# Designing a minibinder against a Thalassolituus coiled-coil protein

The surface this binder covers, on a coiled coil domain-containing protein from Thalassolituus, is formed by neighboring helices and a connecting loop. It is largely hydrophobic, with acidic side chains in the loop and basic ones near the end of the chain. The binder is an 88-residue protein with four helices. A model computes every structure and every effect on binding described here; none is measured.

Target sequence: MVSKQAYQEQLEARLLVMQTEIDQLKVKLRQAERALEEYKVDFDSDGALEEMNEYFEEIRITLYDLKAANDEVWQPLKTGIGEAWNALNDNLTDIHHRIK

Starting binder: MSEKEEFKEAVQEAAKLIKELNKSGIISGTEKIIIILALVAIVKTGSLAKIIKLVRLLKKLKNDNSEENLEELEKYVDEILEEHRKNQ

The two are predicted to dock like this:
């Protein structure tokens, strides 16, 4: 059985990496917006980033709640993280692989 | 119409199509990000041929939302990004 503390530490480490990946992607998208400014195109790159930020924030909030939870309730919180985690991790991995 | 104006109009058409495909759910937010970065790569080179092909593939997917058309678009997008990476 994985301890609550060990699970928390694994998530915290991965979240730091994901935050860095999201920040780097934000920079690339801002550069893309500047490169396209001359063409007066209006596309919602912030909307795509907003979805990723929402998943990240959901995980971060749930991790905060998990830290406060006693041993009796932490397993349901662990289960609740899974969908947002998989979505964010899959999106960032796919982007990183394809844009390198 | 000059080649520069043709290029600008094609870039604007591509951007419009990308937004429409994402709004309708045909492409995900992740796919939208990747295609936008490929669009930027084309803009940096100024290739009219590449932007015309991108627009054609985007229109094809919009008109017929099939796995084959999506795969064709993604393959070309990956080619653009691979070319861009080699030139950096």
């Amino acid at each position: 059985m994985v301890s609550k503390q060990a699970y928390q530490e694994q998530l915290e480490a991965r979240l730091l990496v994901m935050q860095t990946e999201i920040d780097q992607l934000k920079v690339k998208l801002r550069q893309a917006e500047r490169a396209l400014e001359e063409y007066k195109v209006d596309f919602d790159s912030d909307g795509a980033l907003e979805e990723m930020n929402e998943y990240f924030e959901e995980i971060r909030i749930t991790l905060y709640d998990l830290k406060a939870a006693n041993d009796e309730v932490w397993q349901p919180l662990k289960t609740g993280i899974g969908e947002a985690w998989n979505a964010l991790n899959d999106n960032l991995t796919d982007i990183h692989h394809r844009i390198k | 119409m000059s080649e520069k104006e043709e290029f600008k109009e094609a870039v604007q058409e591509a951007a419009k199509l990308i937004k429409e495909l994402n709004k309708s759910g045909i492409i995900s937010g992740t796919e939208k990000i990747i295609i936008i970065l490929a669009l930027v790569a084309i803009v940096k080179t100024g290739s009219l041929a590449k932007i015309i092909k991108l627009v054609r593939l985007l229109k094809k997917l919009k008109n017929d939302n099939s796995e084959e058309n999506l795969e064709e678009l993604e393959k070309y997008v990956d080619e653009i990004l691979e070319e861009h990476r080699k030139n950096q």

Every replacement is in the binder, and each trial is built on and compared with the current lead, initially the starting design.

Trial 1. Lys19 to Arg, Leu37 to Arg and Asp78 to Pro together come out far behind in the prediction. In the lead, Lys19 hydrogen-bonds to the backbone of target Asp42, Leu37 rests on target Ile99, and Asp78 forms a salt bridge with target Arg98. The variant has no reliable placement. Charge at a hydrophobic contact and proline within helix 4 are both plausible causes.

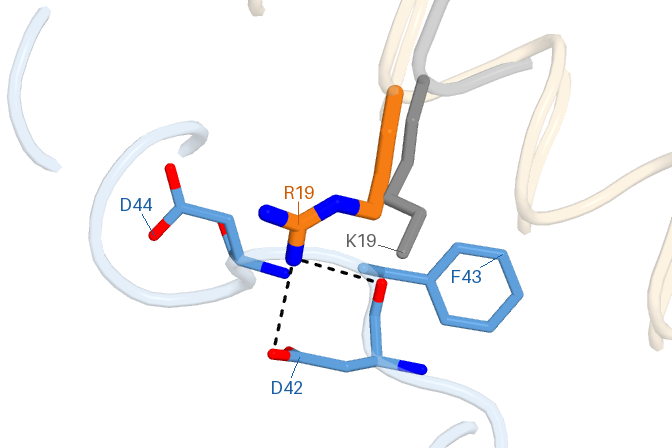
Binder Lys19 to Arg beside target Asp42, Phe43 and Asp44, with the old side chain gray, the new one orange and target residues blue. Dashes in these pictures mark polar contacts in a single prediction; the discussion ignores those that don't recur across predictions.

Trial 2. Asn22 to His, Ile36 to Leu and Asn63 to Lys leave predicted binding about the same. Positions 22 and 63 make no lasting target contact before or after. On helix 2, leucine meets target Phe43 just as its isomer does, so the chemistry changes little.

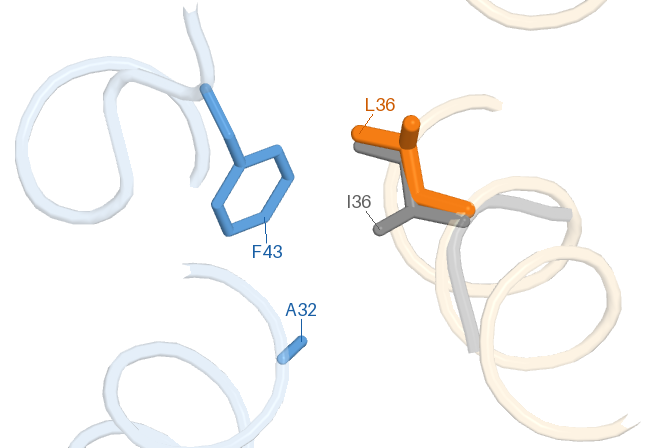
Binder Ile36 to Leu near target Ala32 and Phe43.

Trial 3. Ala15 to Leu with Ile34 to Tyr is predicted to weaken binding greatly. Ala15 on helix 1 lies against target Val41, and Ile34 on helix 2 against target Ile95 and Arg98. Both replacements add bulk, so crowding is possible, but the model finds no dependable arrangement to inspect.

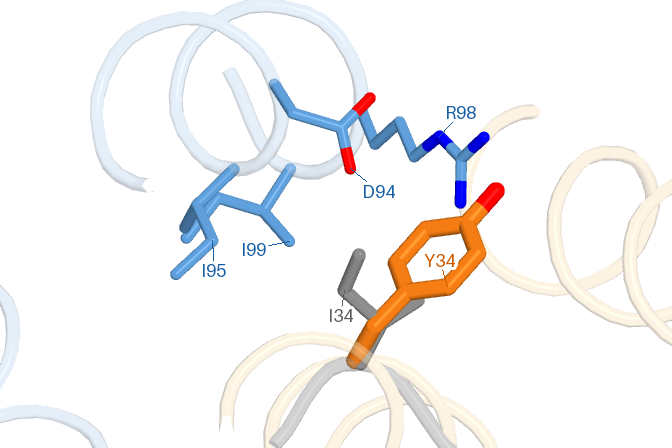
Binder Ile34 to Tyr near target Asp94, Ile95, Arg98 and Ile99.

Trial 4. Val11 to Met, Lys32 to His and Ile34 to Trp come out roughly level with the lead. Met11 keeps the contact with target Tyr39. His32 gives up a hydrogen bond to the backbone of target Asp44 and leans on target Phe43, while Trp34 trades target Ile95 for Asp94 and keeps Arg98. A large ring can evidently fit at position 34 in this combination.

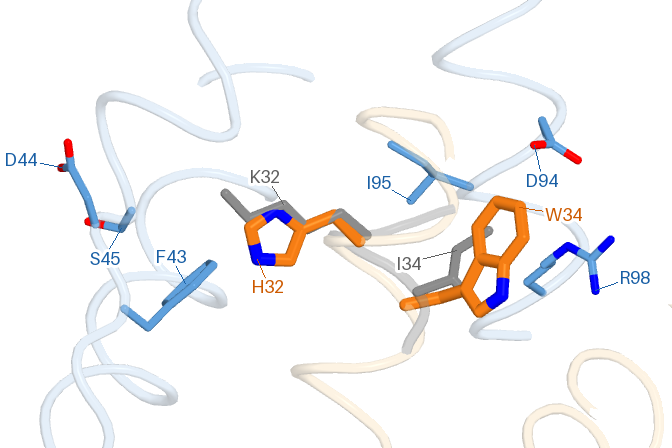
Binder Ile34 to Trp and Lys32 to His, with target Phe43, Asp44, Asp94, Ile95 and Arg98.

Trial 5. Ile34 to Met plus Asp78 to Asn is expected to hurt. Methionine retains isoleucine's partners, target Ile95 and Arg98. Asn78 on helix 4 still touches that arginine but, being neutral, cannot form the salt bridge. The lost charge pair is a likely cost, though methionine may contribute.

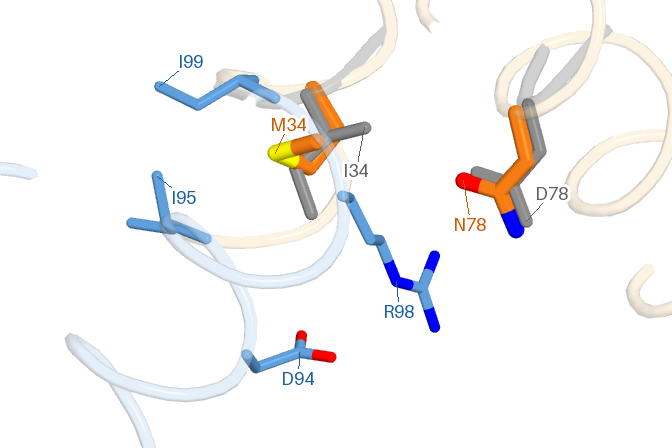
Binder Ile34 to Met and Asp78 to Asn around target Ile95, Arg98 and Ile99.

Trial 6. Ile36 to Lys, Leu37 to Phe and Val40 to Trp make little difference to the prediction. Lys36 adds hydrogen bonds to the target backbone at Asp42 and Phe43, and Phe37 reaches beyond target Ile99 to Leu25, Lys28 and Leu29. However, Trp40 keeps only Ala32 of valine's two target partners, and binder Lys19, Ile33 and Leu39 each lose an interaction. Gains and losses may cancel.

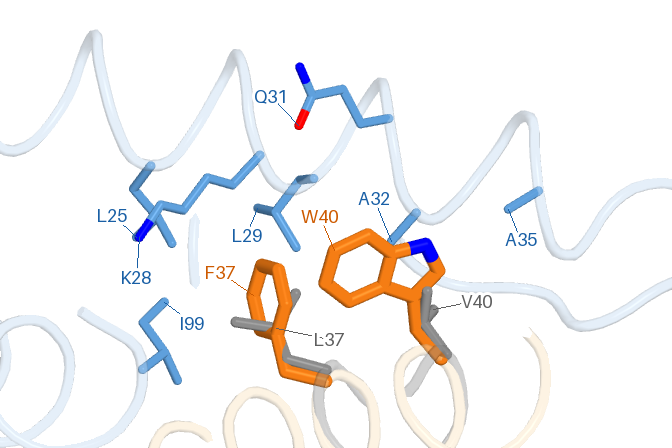
Binder Leu37 to Phe and Val40 to Trp among target Leu25, Lys28, Leu29, Ala32 and Ile99.

Trial 7. The prediction puts Val11 to Thr, Gln12 to Met and Ile34 to Phe behind the lead. No trustworthy complex emerges, so the cause is uncertain. Threonine brings a hydroxyl to a nonpolar contact with target Tyr39, and methionine lacks the amide with which glutamine can hydrogen-bond to that tyrosine's backbone.

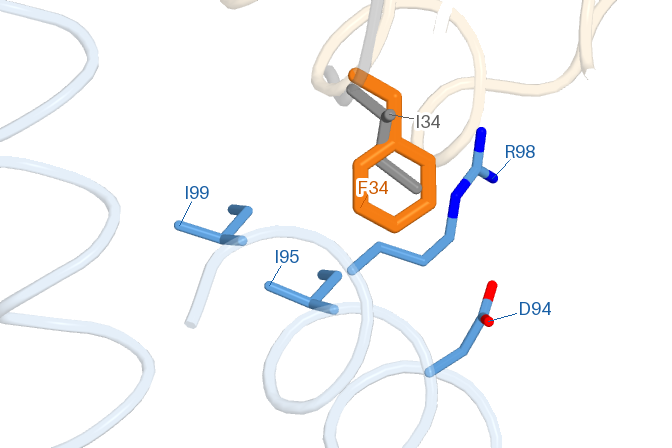
Binder Ile34 to Phe beside target Asp94, Ile95, Arg98 and Ile99.

Trial 8. With Thr30 to Ala and Arg85 to Lys, predicted binding is essentially unchanged. Ala30 on helix 2 still touches target Ile95 but loses threonine's hydrogen bond to target Asn91. Lys85 on helix 4 stays against target Lys100 and gains a hydrogen bond to its backbone, which may compensate.

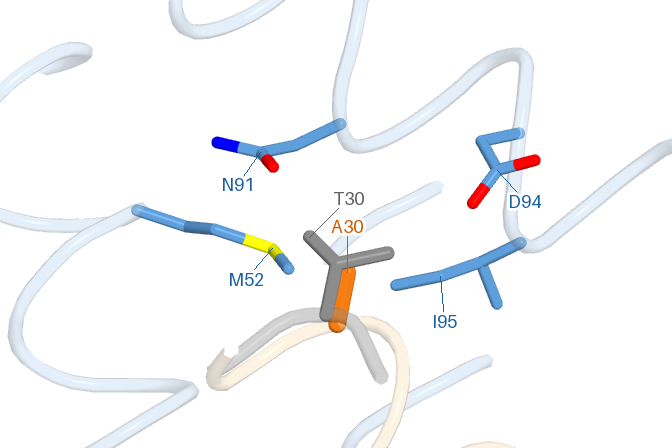
Binder Thr30 to Ala near target Met52, Asn91, Asp94 and Ile95.

Trial 9. Val11 to Met, Lys32 to Thr and Ile34 to His are predicted to weaken binding. Met11 again meets target Tyr39, and His34 adds hydrogen bonds to target Asp94 and Arg98. Thr32, probably too short to reach the loop around target Asp44, loses steady contact. Extra hydrogen bonds do not guarantee a better prediction.

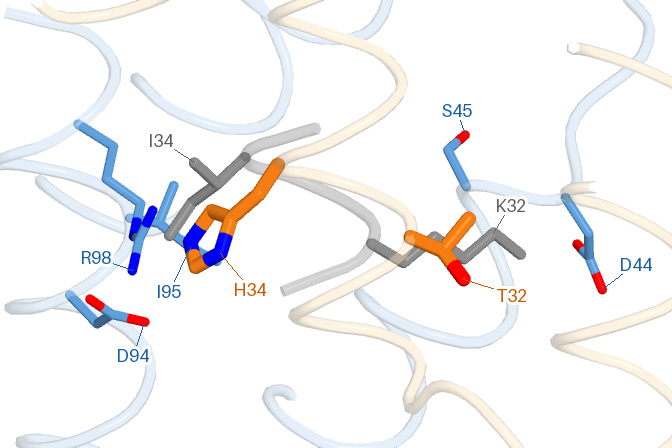
Binder Ile34 to His and Lys32 to Thr, with target Asp44, Asp94, Ile95 and Arg98.

Trial 10. Lys19 to Arg, Val40 to Leu and Val43 to Asp are expected to hurt badly, and the model cannot place this binder with confidence. In the lead, Val40 sits on target Ala32 and Leu36, and Val43 on target Tyr39. Burying aspartate's charge there could be costly, although Arg19, shared with trial 1, is also suspect.

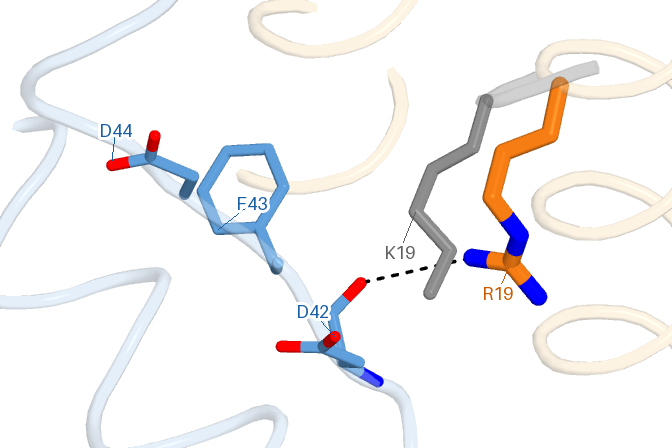
Binder Lys19 to Arg next to target Asp42, Phe43 and Asp44.

Trial 11. Phe7 to Trp, Val40 to Ile and Arg85 to Tyr also fall far behind in the prediction. The original residues touch target Tyr39, the Ala32 and Leu36 patch, and Lys100, respectively. With no credible complex, contacts cannot explain the result. Size alone at position 40 is unconvincing, since trial 6 accommodates tryptophan.

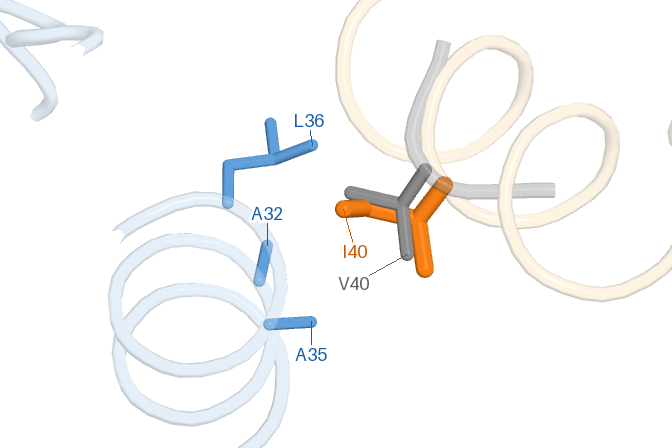
Binder Val40 to Ile facing target Ala32, Ala35 and Leu36.

Trial 12. Lys32 to Arg, Ile36 to Leu and Arg56 to Lys are predicted to strengthen binding, and all three enter the current lead. Arginine exchanges lysine's hydrogen bond to the backbone of target Asp44 for a salt bridge with its side chain, hydrogen-bonds to the backbone of target Phe43 and touches target Ala48. Leu36 stays on target Phe43, and position 56 remains out of contact. Binder Lys19 also gains a salt bridge with target Asp42. Arginine's long reach and positive charge plausibly suit this acidic loop, but its contribution is not isolated.

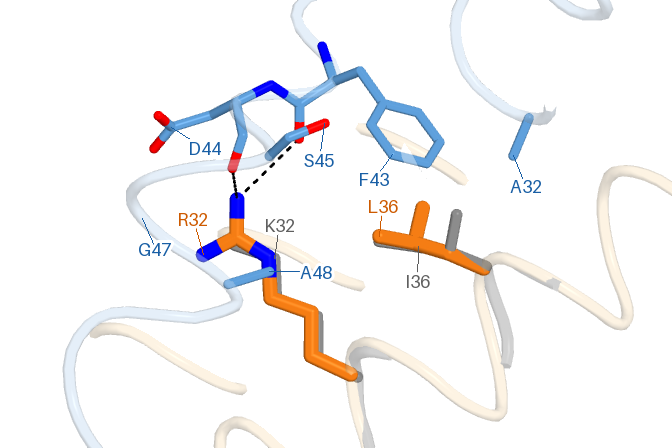
Binder Lys32 to Arg and Ile36 to Leu near target Ala32, Phe43, Asp44 and Ala48.

Trial 13. Gln12 to Pro, Arg32 to Ile and Ile34 to Met come out far behind the new lead in the prediction. Pro12 loses the hydrogen bond to target Tyr39, only grazes it, and may distort helix 1. Ile32 has no stable contact with the target loop. Met34 adds target Ile99 to its partners, apparently without making up for these losses.

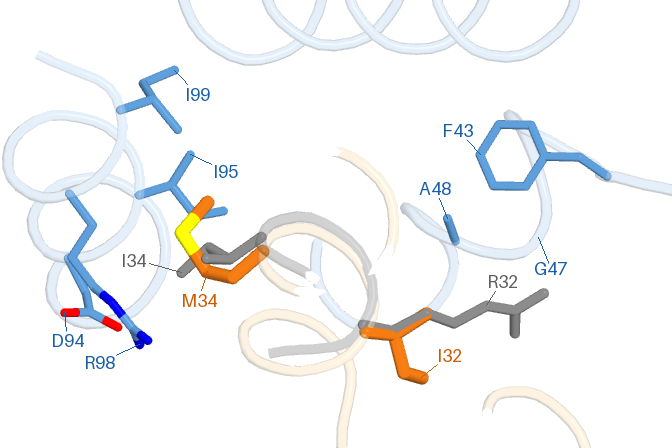
Binder Ile34 to Met and Arg32 to Ile, with target Phe43, Ala48, Ile95, Arg98 and Ile99.

Trial 14. Val43 to Ile with Leu81 to Phe comes out ahead in the prediction, and both are carried forward. Ile43 keeps target Tyr39, though not valine's contact with target Leu36, which binder Leu36 now touches. On helix 4, leucine only brushes target Arg98 in the preceding lead, whereas Phe81 lies against both Arg98 and Ile99. Fuller hydrophobic packing may explain the gain, which comes even as binder Lys19 and Arg32 lose their salt bridges.

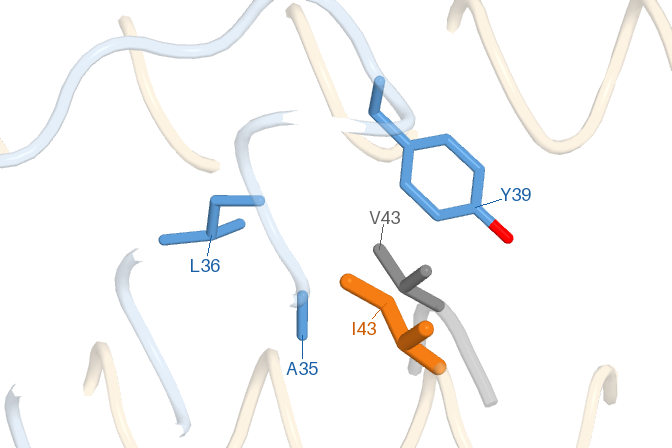
Binder Val43 to Ile beside target Ala35, Leu36 and Tyr39.

Trial 15. Leu37 to Ile together with Arg85 to Lys is expected to hurt. Ile37 keeps target Leu29 and Ile99, but binder Val40 loses target Leu36. Lys85 scarcely reaches target Lys100 and lacks arginine's hydrogen bonds to the backbone there and at Arg98. Since trial 8 tolerates this lysine, either its cost depends on the surrounding design or isoleucine is responsible.

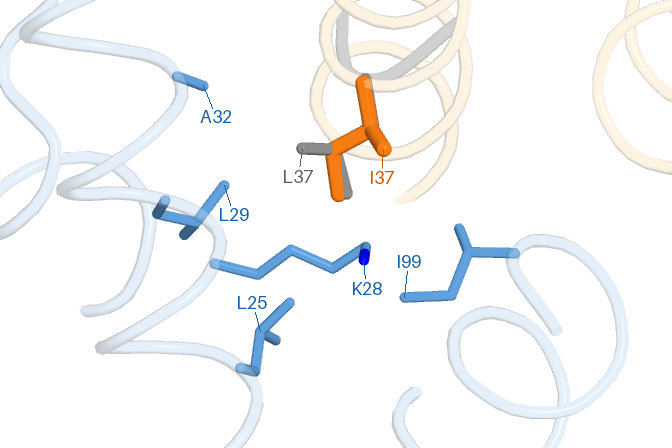
Binder Leu37 to Ile among target Leu25, Lys28, Leu29, Ala32 and Ile99.

Trial 16. Ser28 to Thr and Glu74 to Met neither help nor hurt appreciably in the prediction. Position 28, in a loop, holds no steady target contact either way. On helix 4, Met74 rests against target Arg98 in place of glutamate's salt bridge and backbone hydrogen bond, suggesting that packing can substitute here.

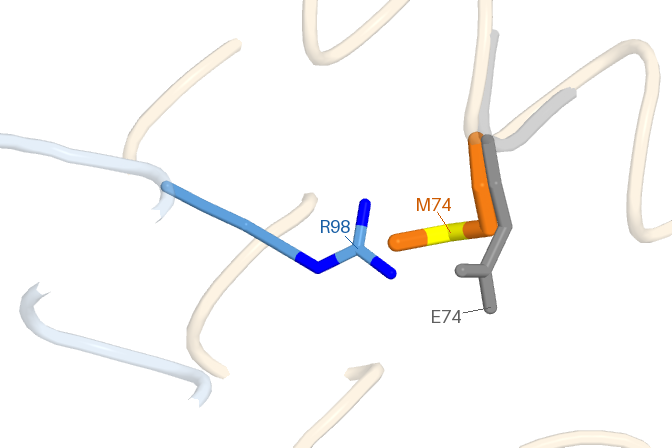
Binder Glu74 to Met beside target Arg98.

The best design is the lead from trial 14, carrying Lys32 to Arg, Ile36 to Leu, Val43 to Ile, Arg56 to Lys and Leu81 to Phe. It comes out far ahead of the start in the prediction, with a confidently modelled interface.

Final binder: MSEKEEFKEAVQEAAKLIKELNKSGIISGTERIIILLALVAIIKTGSLAKIIKLVKLLKKLKNDNSEENLEELEKYVDEIFEEHRKNQ

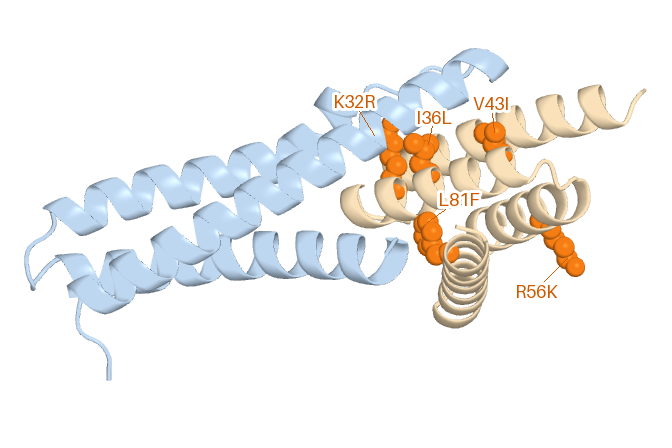
The whole final complex, with the target pale blue, the binder pale orange and side chains that differ from the start as orange spheres.

The predictions favor a hydrophobic core on binder helix 2: Ile33, Ile34, Leu36, Leu37 and Val40 cover target Leu29, Ala32, Leu36, Phe43, Ile95 and Ile99. Target Tyr39 is best surrounded by nonpolar binder residues at 7, 11 and 43, with Gln12 hydrogen-bonding to its backbone and a small Ala15 against target Val41. At binder position 32, the favored residue is a long arginine that reaches target Phe43. On helix 4, the preferred set is acidic Asp78 for target Arg98, aromatic Phe81 over target Arg98 and Ile99, and Arg85 for the target's terminal backbone.

The predictions argue against proline in the contacting helices, charge at binder positions 37 and 43, shorter branched residues at 32, and neutralizing Asp78. No variant replacing Ile34 comes out ahead. Because every trial combines replacements, these single-position preferences remain inferences.